# Nanobody substitutions against a thioredoxin family protein

The surface this nanobody covers combines acidic and polar helix residues with neighbouring loops that carry nonpolar side chains. It belongs to a thioredoxin family protein from a Betaproteobacteria bacterium.

Target sequence: MPRRSSLNSQASTTSPAMPATACIESAMVVVSCLCAEWCDTCVDYRPGFLALAQKFPDAQFRWIDIEDQADEVGDLEVENFPTIRVTRGSEVLFHGTQLPIHAHLERLLEELFARQGK

Starting nanobody: QVQLVESGGGLVQAGGSLRLSCAASRRDLVDYNMAWFRQAPGKEREFVAKIGAFLGITTYGDSVKGRFTISRDNAEYLVYLQMDSLKPEDTAVYYCAAYSYYGSHRNEEDIDYWGQGTQVTVSS

In silico complex, binder last:
Amino acid sequence: MPRRSSLNSQASTTSPAMPATACIESAMVVVSCLCAEWCDTCVDYRPGFLALAQKFPDAQFRWIDIEDQADEVGDLEVENFPTIRVTRGSEVLFHGTQLPIHAHLERLLEELFARQGK
Amino acid sequence: QVQLVESGGGLVQAGGSLRLSCAASRRDLVDYNMAWFRQAPGKEREFVAKIGAFLGITTYGDSVKGRFTISRDNAEYLVYLQMDSLKPEDTAVYYCAAYSYYGSHRNEEDIDYWGQGTQVTVSS
């Protein structure tokens, strides 16, 4: 419960308030695009995907080729391209196929980052 | 069923120009990558150009780069190939092709639909 449950610390709750330090220590957000070089749409999509990082300087953008970097993909579900995965540390904020339209990704990231307070 | 119909082929002098058109029979091909291939007599079919479904990004075969331009009009379900500075070695049957945006022009098994072809002949 965010700030509204605001710690009623005077209520003798045994749980500490949601710690501000946990928010400060949040891992950097990573935006990964899982794709394949043999897919024409992936080749077309990659430059705009990487350029979008300029609008989100607090996030790391990564391009992951599912064949060249198969160890990194592991058991992740990649049904179609592009597959977008957004994580903060170990927390998965989003994983799914997106249309290869950079404006759609931009809106998704704006929504996700608004929820996370940036 | 999807049908792709090419037109605009014919005889042209070297150095001349032609514009090929490809009409698609279904509206849902706007989500497809579109391409042109060609096949000269006794040769294997070769990639000429493609245009991507969503971003409109074009890719050209090395032998036509700088001389040919692919474009599409999704409202009219048309794909064009403008061919300038034509050479006798451009003589071939030209095929319109459509493939899913998850596919590759480098793999003909990814091509979902082929046109019947239109002959282009470039005389010296």

All structures and binding outcomes here come from computation, not measurement. Numbering is sequential along each chain rather than by an antibody scheme.

At the start, the binder's CDR2 loop meets target D44, H102 and the nonpolar stretch L99, P100 and I101, with binder K50 forming a salt bridge to D44. CDR3 reaches target W38, D40, T41, N80 and P100. Each candidate is built on, and compared with, the template, meaning the best design so far. Substitutions are always in the binder.

## S to K at position 104

Q: What happens when lysine replaces this CDR3 serine?

A: The candidate ranks worse, and the template stays. Serine donates or accepts hydrogen bonds at close range, here bonding to the backbone of target W38. The lysine variant cannot be placed reliably, so it is only an inference that a long side chain fits poorly.

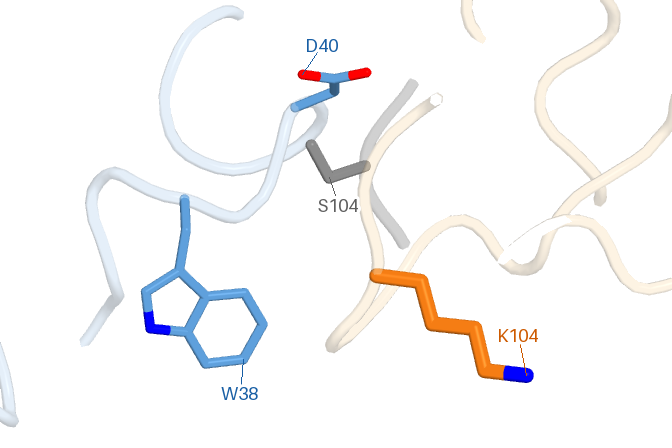
S to K at position 104 near target W38 and D40, with the old side chain gray, the new one orange and target residues blue. Here and below, any dashes link polar atoms that lie close in one sampled model; the text goes by what most predictions agree on, which may be fewer bonds.

## Y to V at position 101 and Y to S at position 102

Q: How does the binder fare with smaller residues replacing these CDR3 tyrosines?

A: The pair is predicted to strengthen binding, and this candidate becomes the template. Binder V101 keeps the tyrosine's backbone hydrogen bond and side-chain contact with target T41 but loses P100. Binder S102 hydrogen-bonds to target N80, where tyrosine only rested against it. A small hydroxyl group plausibly suits that amide, although neither substitution can take the credit alone.

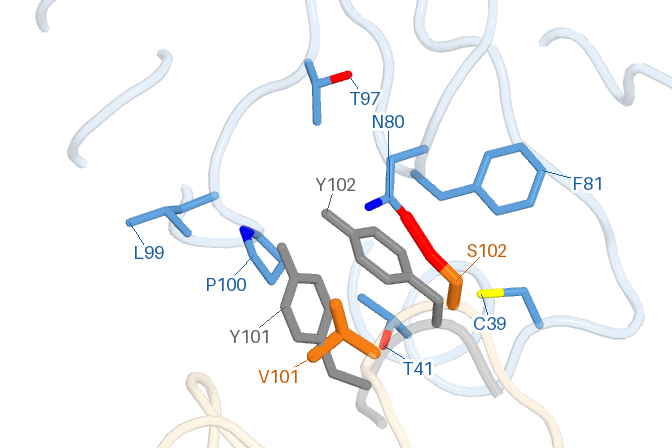
Y to V at position 101 and Y to S at position 102, with target T41, N80 and P100.

## H to N at position 105

Q: Can asparagine stand in for this CDR3 histidine?

A: The result is a large predicted loss. Histidine lies against target D40 and hydrogen-bonds to it through both backbone and side chain. Asparagine yields no trustworthy complex; although polar, it may lack the ring's reach and contact surface.

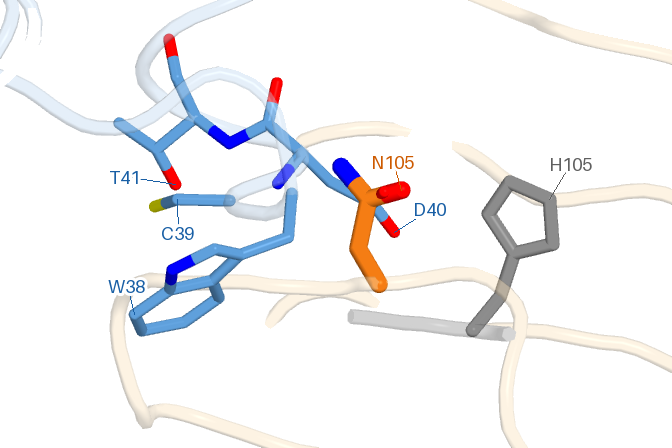
H to N at position 105, beside target D40 and T41.

## F to L at position 54

Q: Is leucine interchangeable with phenylalanine at this CDR2 position?

A: Leucine is expected to hurt badly. Phenylalanine covers target L99, P100 and I101, whereas the variant's placement is uncertain. A broad, flat ring probably spans this nonpolar patch better than a smaller branched chain.

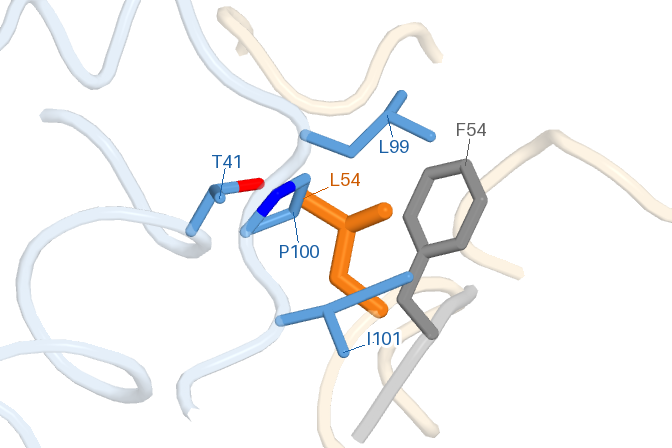
F to L at position 54, facing target L99, P100 and I101.

## Y to N at position 99

Q: What does a shorter polar residue do at this CDR3 site?

A: It ranks far worse. Tyrosine both presses against target D40 and hydrogen-bonds to it. With asparagine the binding geometry is unresolved, perhaps because its amide falls short of the acid.

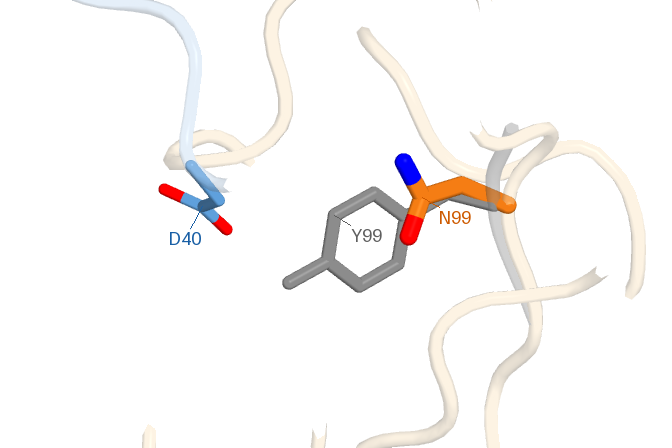
Y to N at position 99, with target D40.

## Y to S at position 99 and S to R at position 104

Q: What follows when one CDR3 residue shrinks and another grows?

A: This candidate is predicted to bind much more weakly. The template's Y99 bonds to target D40 and its S104 to the backbone of target W38, but the variant has no dependable arrangement. Either substitution could be responsible, since each resembles an earlier unfavorable one.

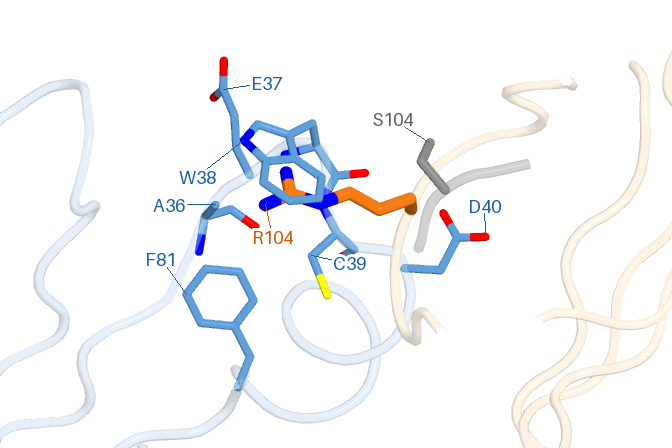
S to R at position 104, near target W38, C39 and D40.

## S to R at position 102 and S to V at position 104

Q: How do arginine and valine compare with these CDR3 serines?

A: Together they rank far worse. The serines hydrogen-bond to target N80 and the W38 backbone, and without them the complex is not modelled convincingly. Arginine is much longer and valine has no hydroxyl, but their effects cannot be separated.

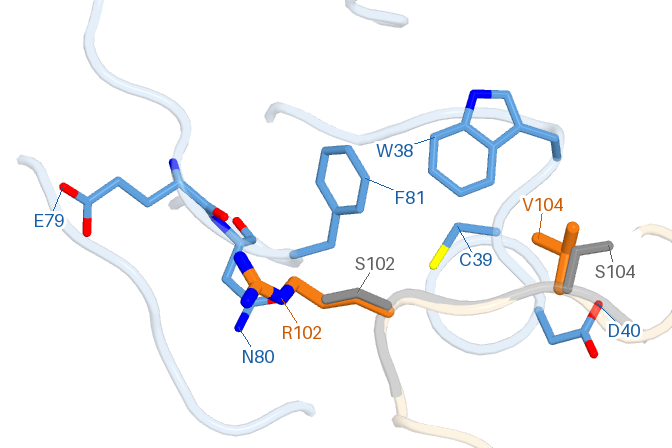
S to R at position 102 and S to V at position 104, with target W38, D40 and N80.

## G to R at position 52

Q: What comes of placing a positive charge in CDR2 near target D44?

A: Arginine is predicted to weaken binding sharply. Glycine only grazes D44, which already pairs with binder K50. No reliable placement emerges for the variant, and there may simply be too little room for so long a side chain.

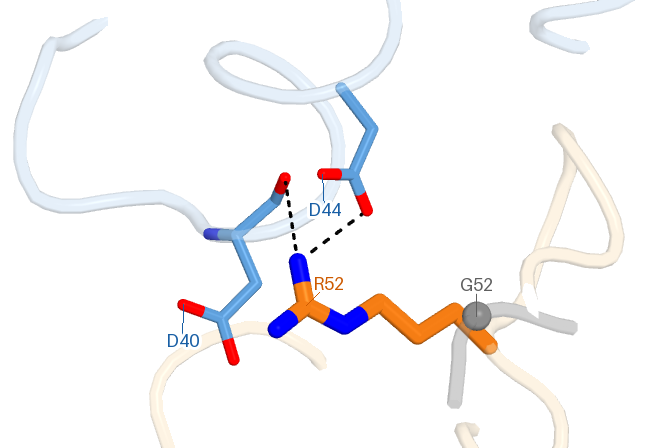
G to R at position 52, near target D40 and D44.

## V to L at position 101

Q: What does a slightly longer nonpolar side chain do here in CDR3?

A: Leucine brings a predicted gain and enters the template. It keeps valine's contacts with target T41, including the backbone hydrogen bond, and also reaches target P100. Binder N33 in CDR1 gains a hydrogen bond to T41 too. The extra nonpolar contact and this new bond may both contribute.

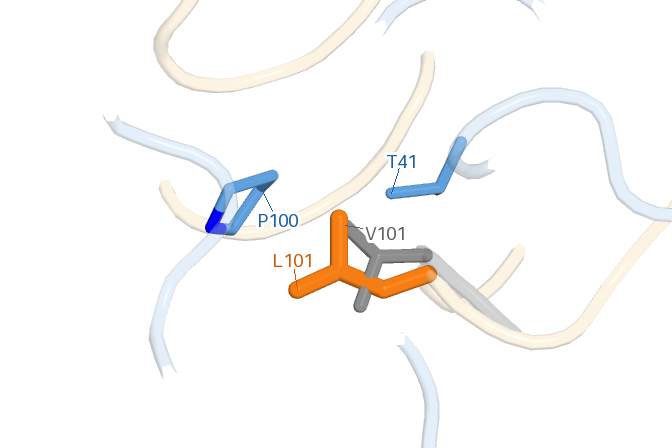
V to L at position 101, against target T41 and P100.

## L to Y at position 101

Q: How does the original tyrosine perform in the present template?

A: It ranks far worse than leucine. Tyrosine touches the same target residues, T41 and P100, and retains the backbone bond, but binder N33 loses its hydrogen bond to T41. The bulky ring may disturb its neighbours, though the contacts do not fully explain so large a drop.

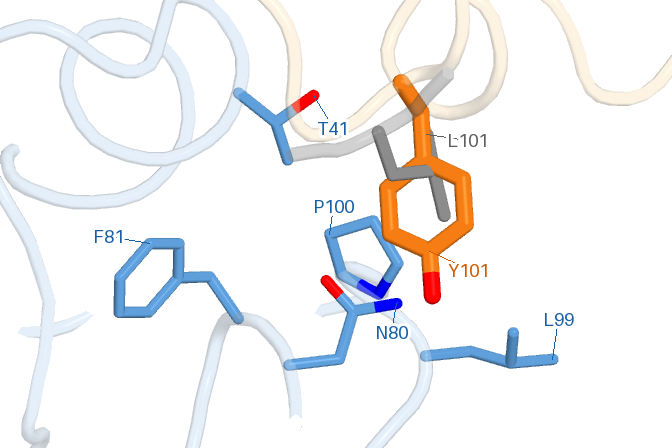
L to Y at position 101, with target T41, L99 and P100.

## I to T at position 57

Q: What is the effect of a more polar residue at this CDR2 position?

A: Threonine is expected to help, and it is carried forward. Both isoleucine and threonine sit against target D44, with no new hydrogen bond to explain the difference. A smaller, less greasy neighbour may suit the charged aspartate better.

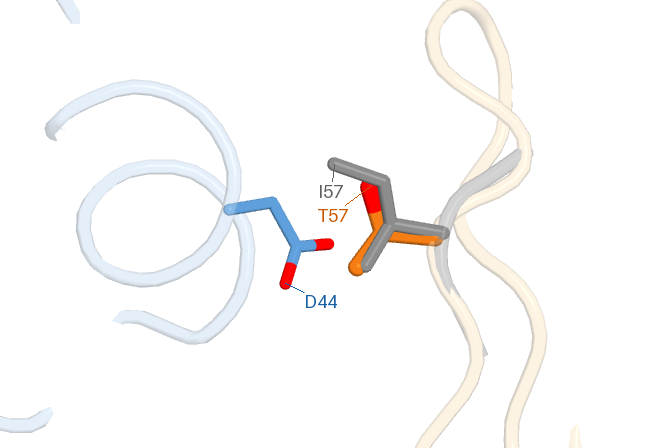
I to T at position 57, beside target D44.

## L to Y at position 55

Q: How does tyrosine compare with this CDR2 leucine?

A: Tyrosine produces a predicted loss. Leucine contacts target D44 and H102. Tyrosine gives up D44, lies against target I101 and H102, and hydrogen-bonds to the backbone and side chain of H102. Those bonds may not repay the lost contact or the cost of displacing water from polar groups.

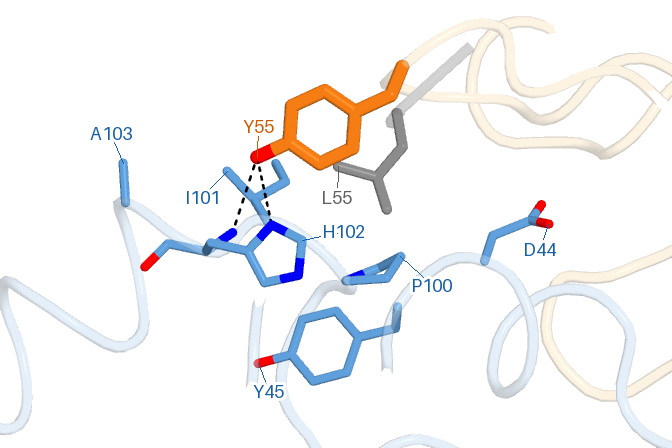
L to Y at position 55, among target D44, I101 and H102.

## G to A at position 52

Q: What does adding just a methyl group do at this CDR2 site?

A: The ranking is about the same, so the template keeps glycine. Alanine likewise only brushes target D44, suggesting room for a very small side chain. The hydrogen bond from binder N33 to target T41 disappears, so losing that bond need not be costly in itself.

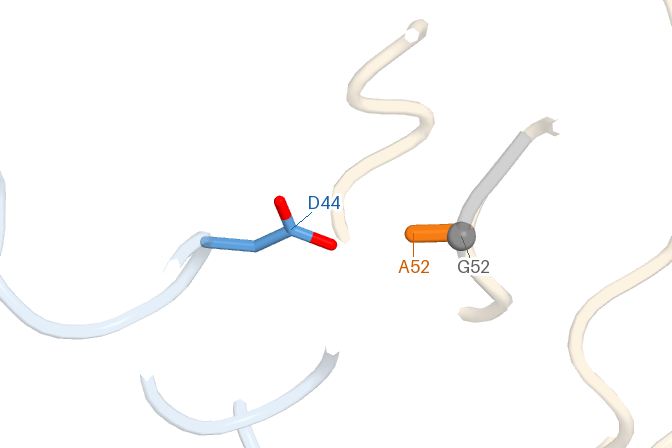
G to A at position 52, near target D44.

## Y to N at position 99, on the updated template

Q: How does asparagine fare now that the binder carries L101 and T57?

A: Again it is expected to hurt severely. Tyrosine's ring contact and hydrogen bond with target D40 give way to an uncertain complex. The preference for tyrosine holds in both templates.

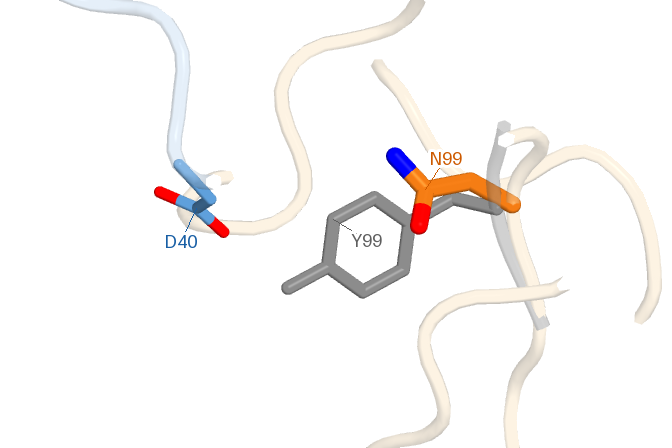
Y to N at position 99, next to target D40.

## N to R at position 33

Q: What happens when arginine takes this CDR1 position?

A: The candidate is predicted to bind far more weakly. Asparagine hydrogen-bonds to target T41, while the arginine variant finds no convincing fit. Its length and charge may be hard to accommodate there.

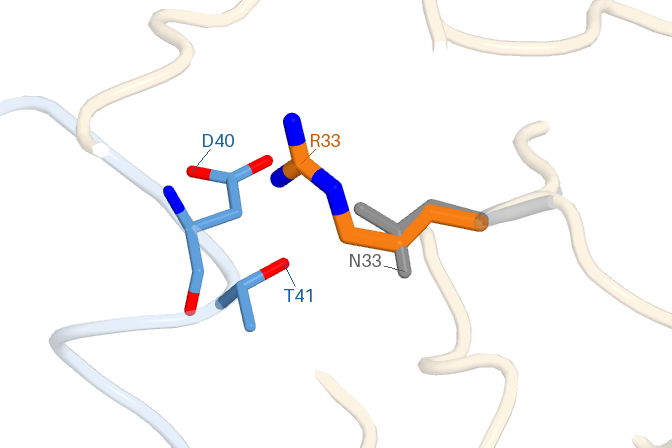
N to R at position 33, near target D40 and T41.

## T to A at position 57 and G to P at position 103

Q: What results from trimming CDR2 while stiffening CDR3?

A: The combination gives a large predicted loss, and its position on the target is unclear. In the template, T57 touches target D44, and G103 forms a hydrogen bond with target D40, backbone to backbone. Proline restricts loop shape and has no amide hydrogen to donate, making it a plausible cause, but alanine may share the blame.

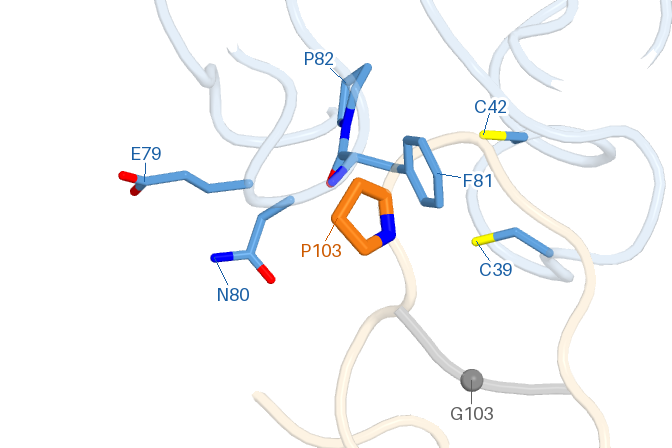
G to P at position 103, with target C39, N80 and F81.

## N to T at position 33

Q: Can another small polar residue replace this CDR1 asparagine?

A: Threonine ranks far worse. Asparagine bonds to target T41, but the variant cannot be positioned with any certainty. Because the alanine candidate at position 52 loses that bond without penalty, asparagine's shape may matter beyond the bond itself.

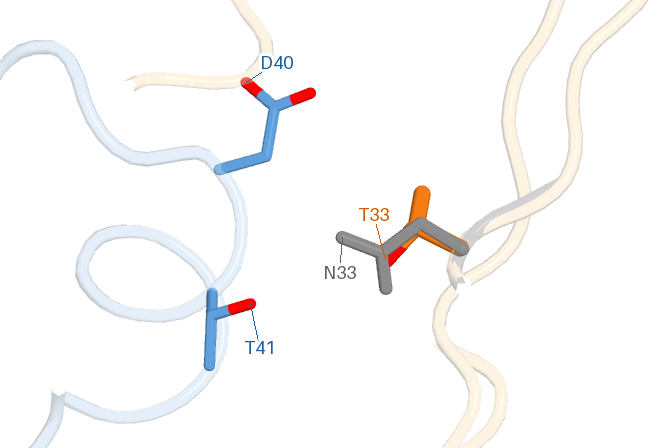
N to T at position 33, with target D40 and T41.

## What this target wants from a binder

The best design carries I to T at position 57, Y to L at position 101 and Y to S at position 102. It ranks far better than the start, and its interface is modelled with confidence.

Final nanobody: QVQLVESGGGLVQAGGSLRLSCAASRRDLVDYNMAWFRQAPGKEREFVAKIGAFLGTTTYGDSVKGRFTISRDNAEYLVYLQMDSLKPEDTAVYYCAAYSLSGSHRNEEDIDYWGQGTQVTVSS

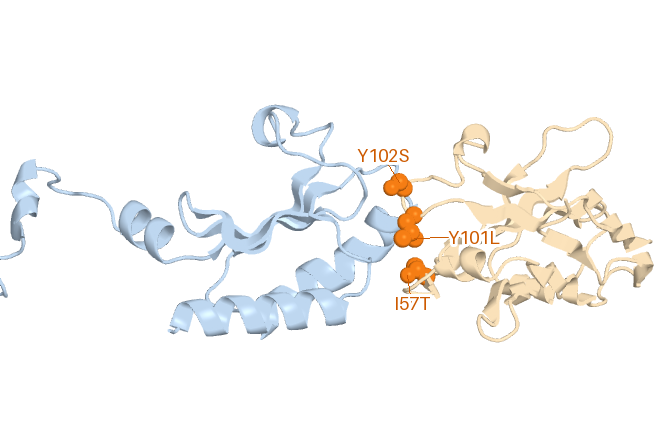
The final complex, with the target pale blue, the binder pale orange and side chains that differ from the start as orange spheres.

The predictions favor surrounding target D40 with the rings and hydrogen bonds of binder Y99 and H105, alongside the backbone bond from G103. Target T41 pairs with binder N33 and the backbone of L101, whose medium-sized nonpolar side chain meets target P100. Small hydroxyl residues at binder positions 102 and 104 suit target N80 and W38, although the serine at 102 is never tested alone.

In CDR2, they favor aromatic F54 over the target's nonpolar patch, leucine at 55, threonine at 57 and glycine or alanine at 52. Binder K50 keeps its salt bridge to target D44 in the final design, but is never varied.

They disfavor long positive side chains at binder positions 33, 52 and 104 despite the nearby acids, as well as threonine at 33, tyrosine at 55 or 101, and smaller replacements for the rings at 54, 99 and 105. Proline at 103 is suspect. On this surface, a well-fitting side chain appears to count for more than added charge or extra hydrogen bonds.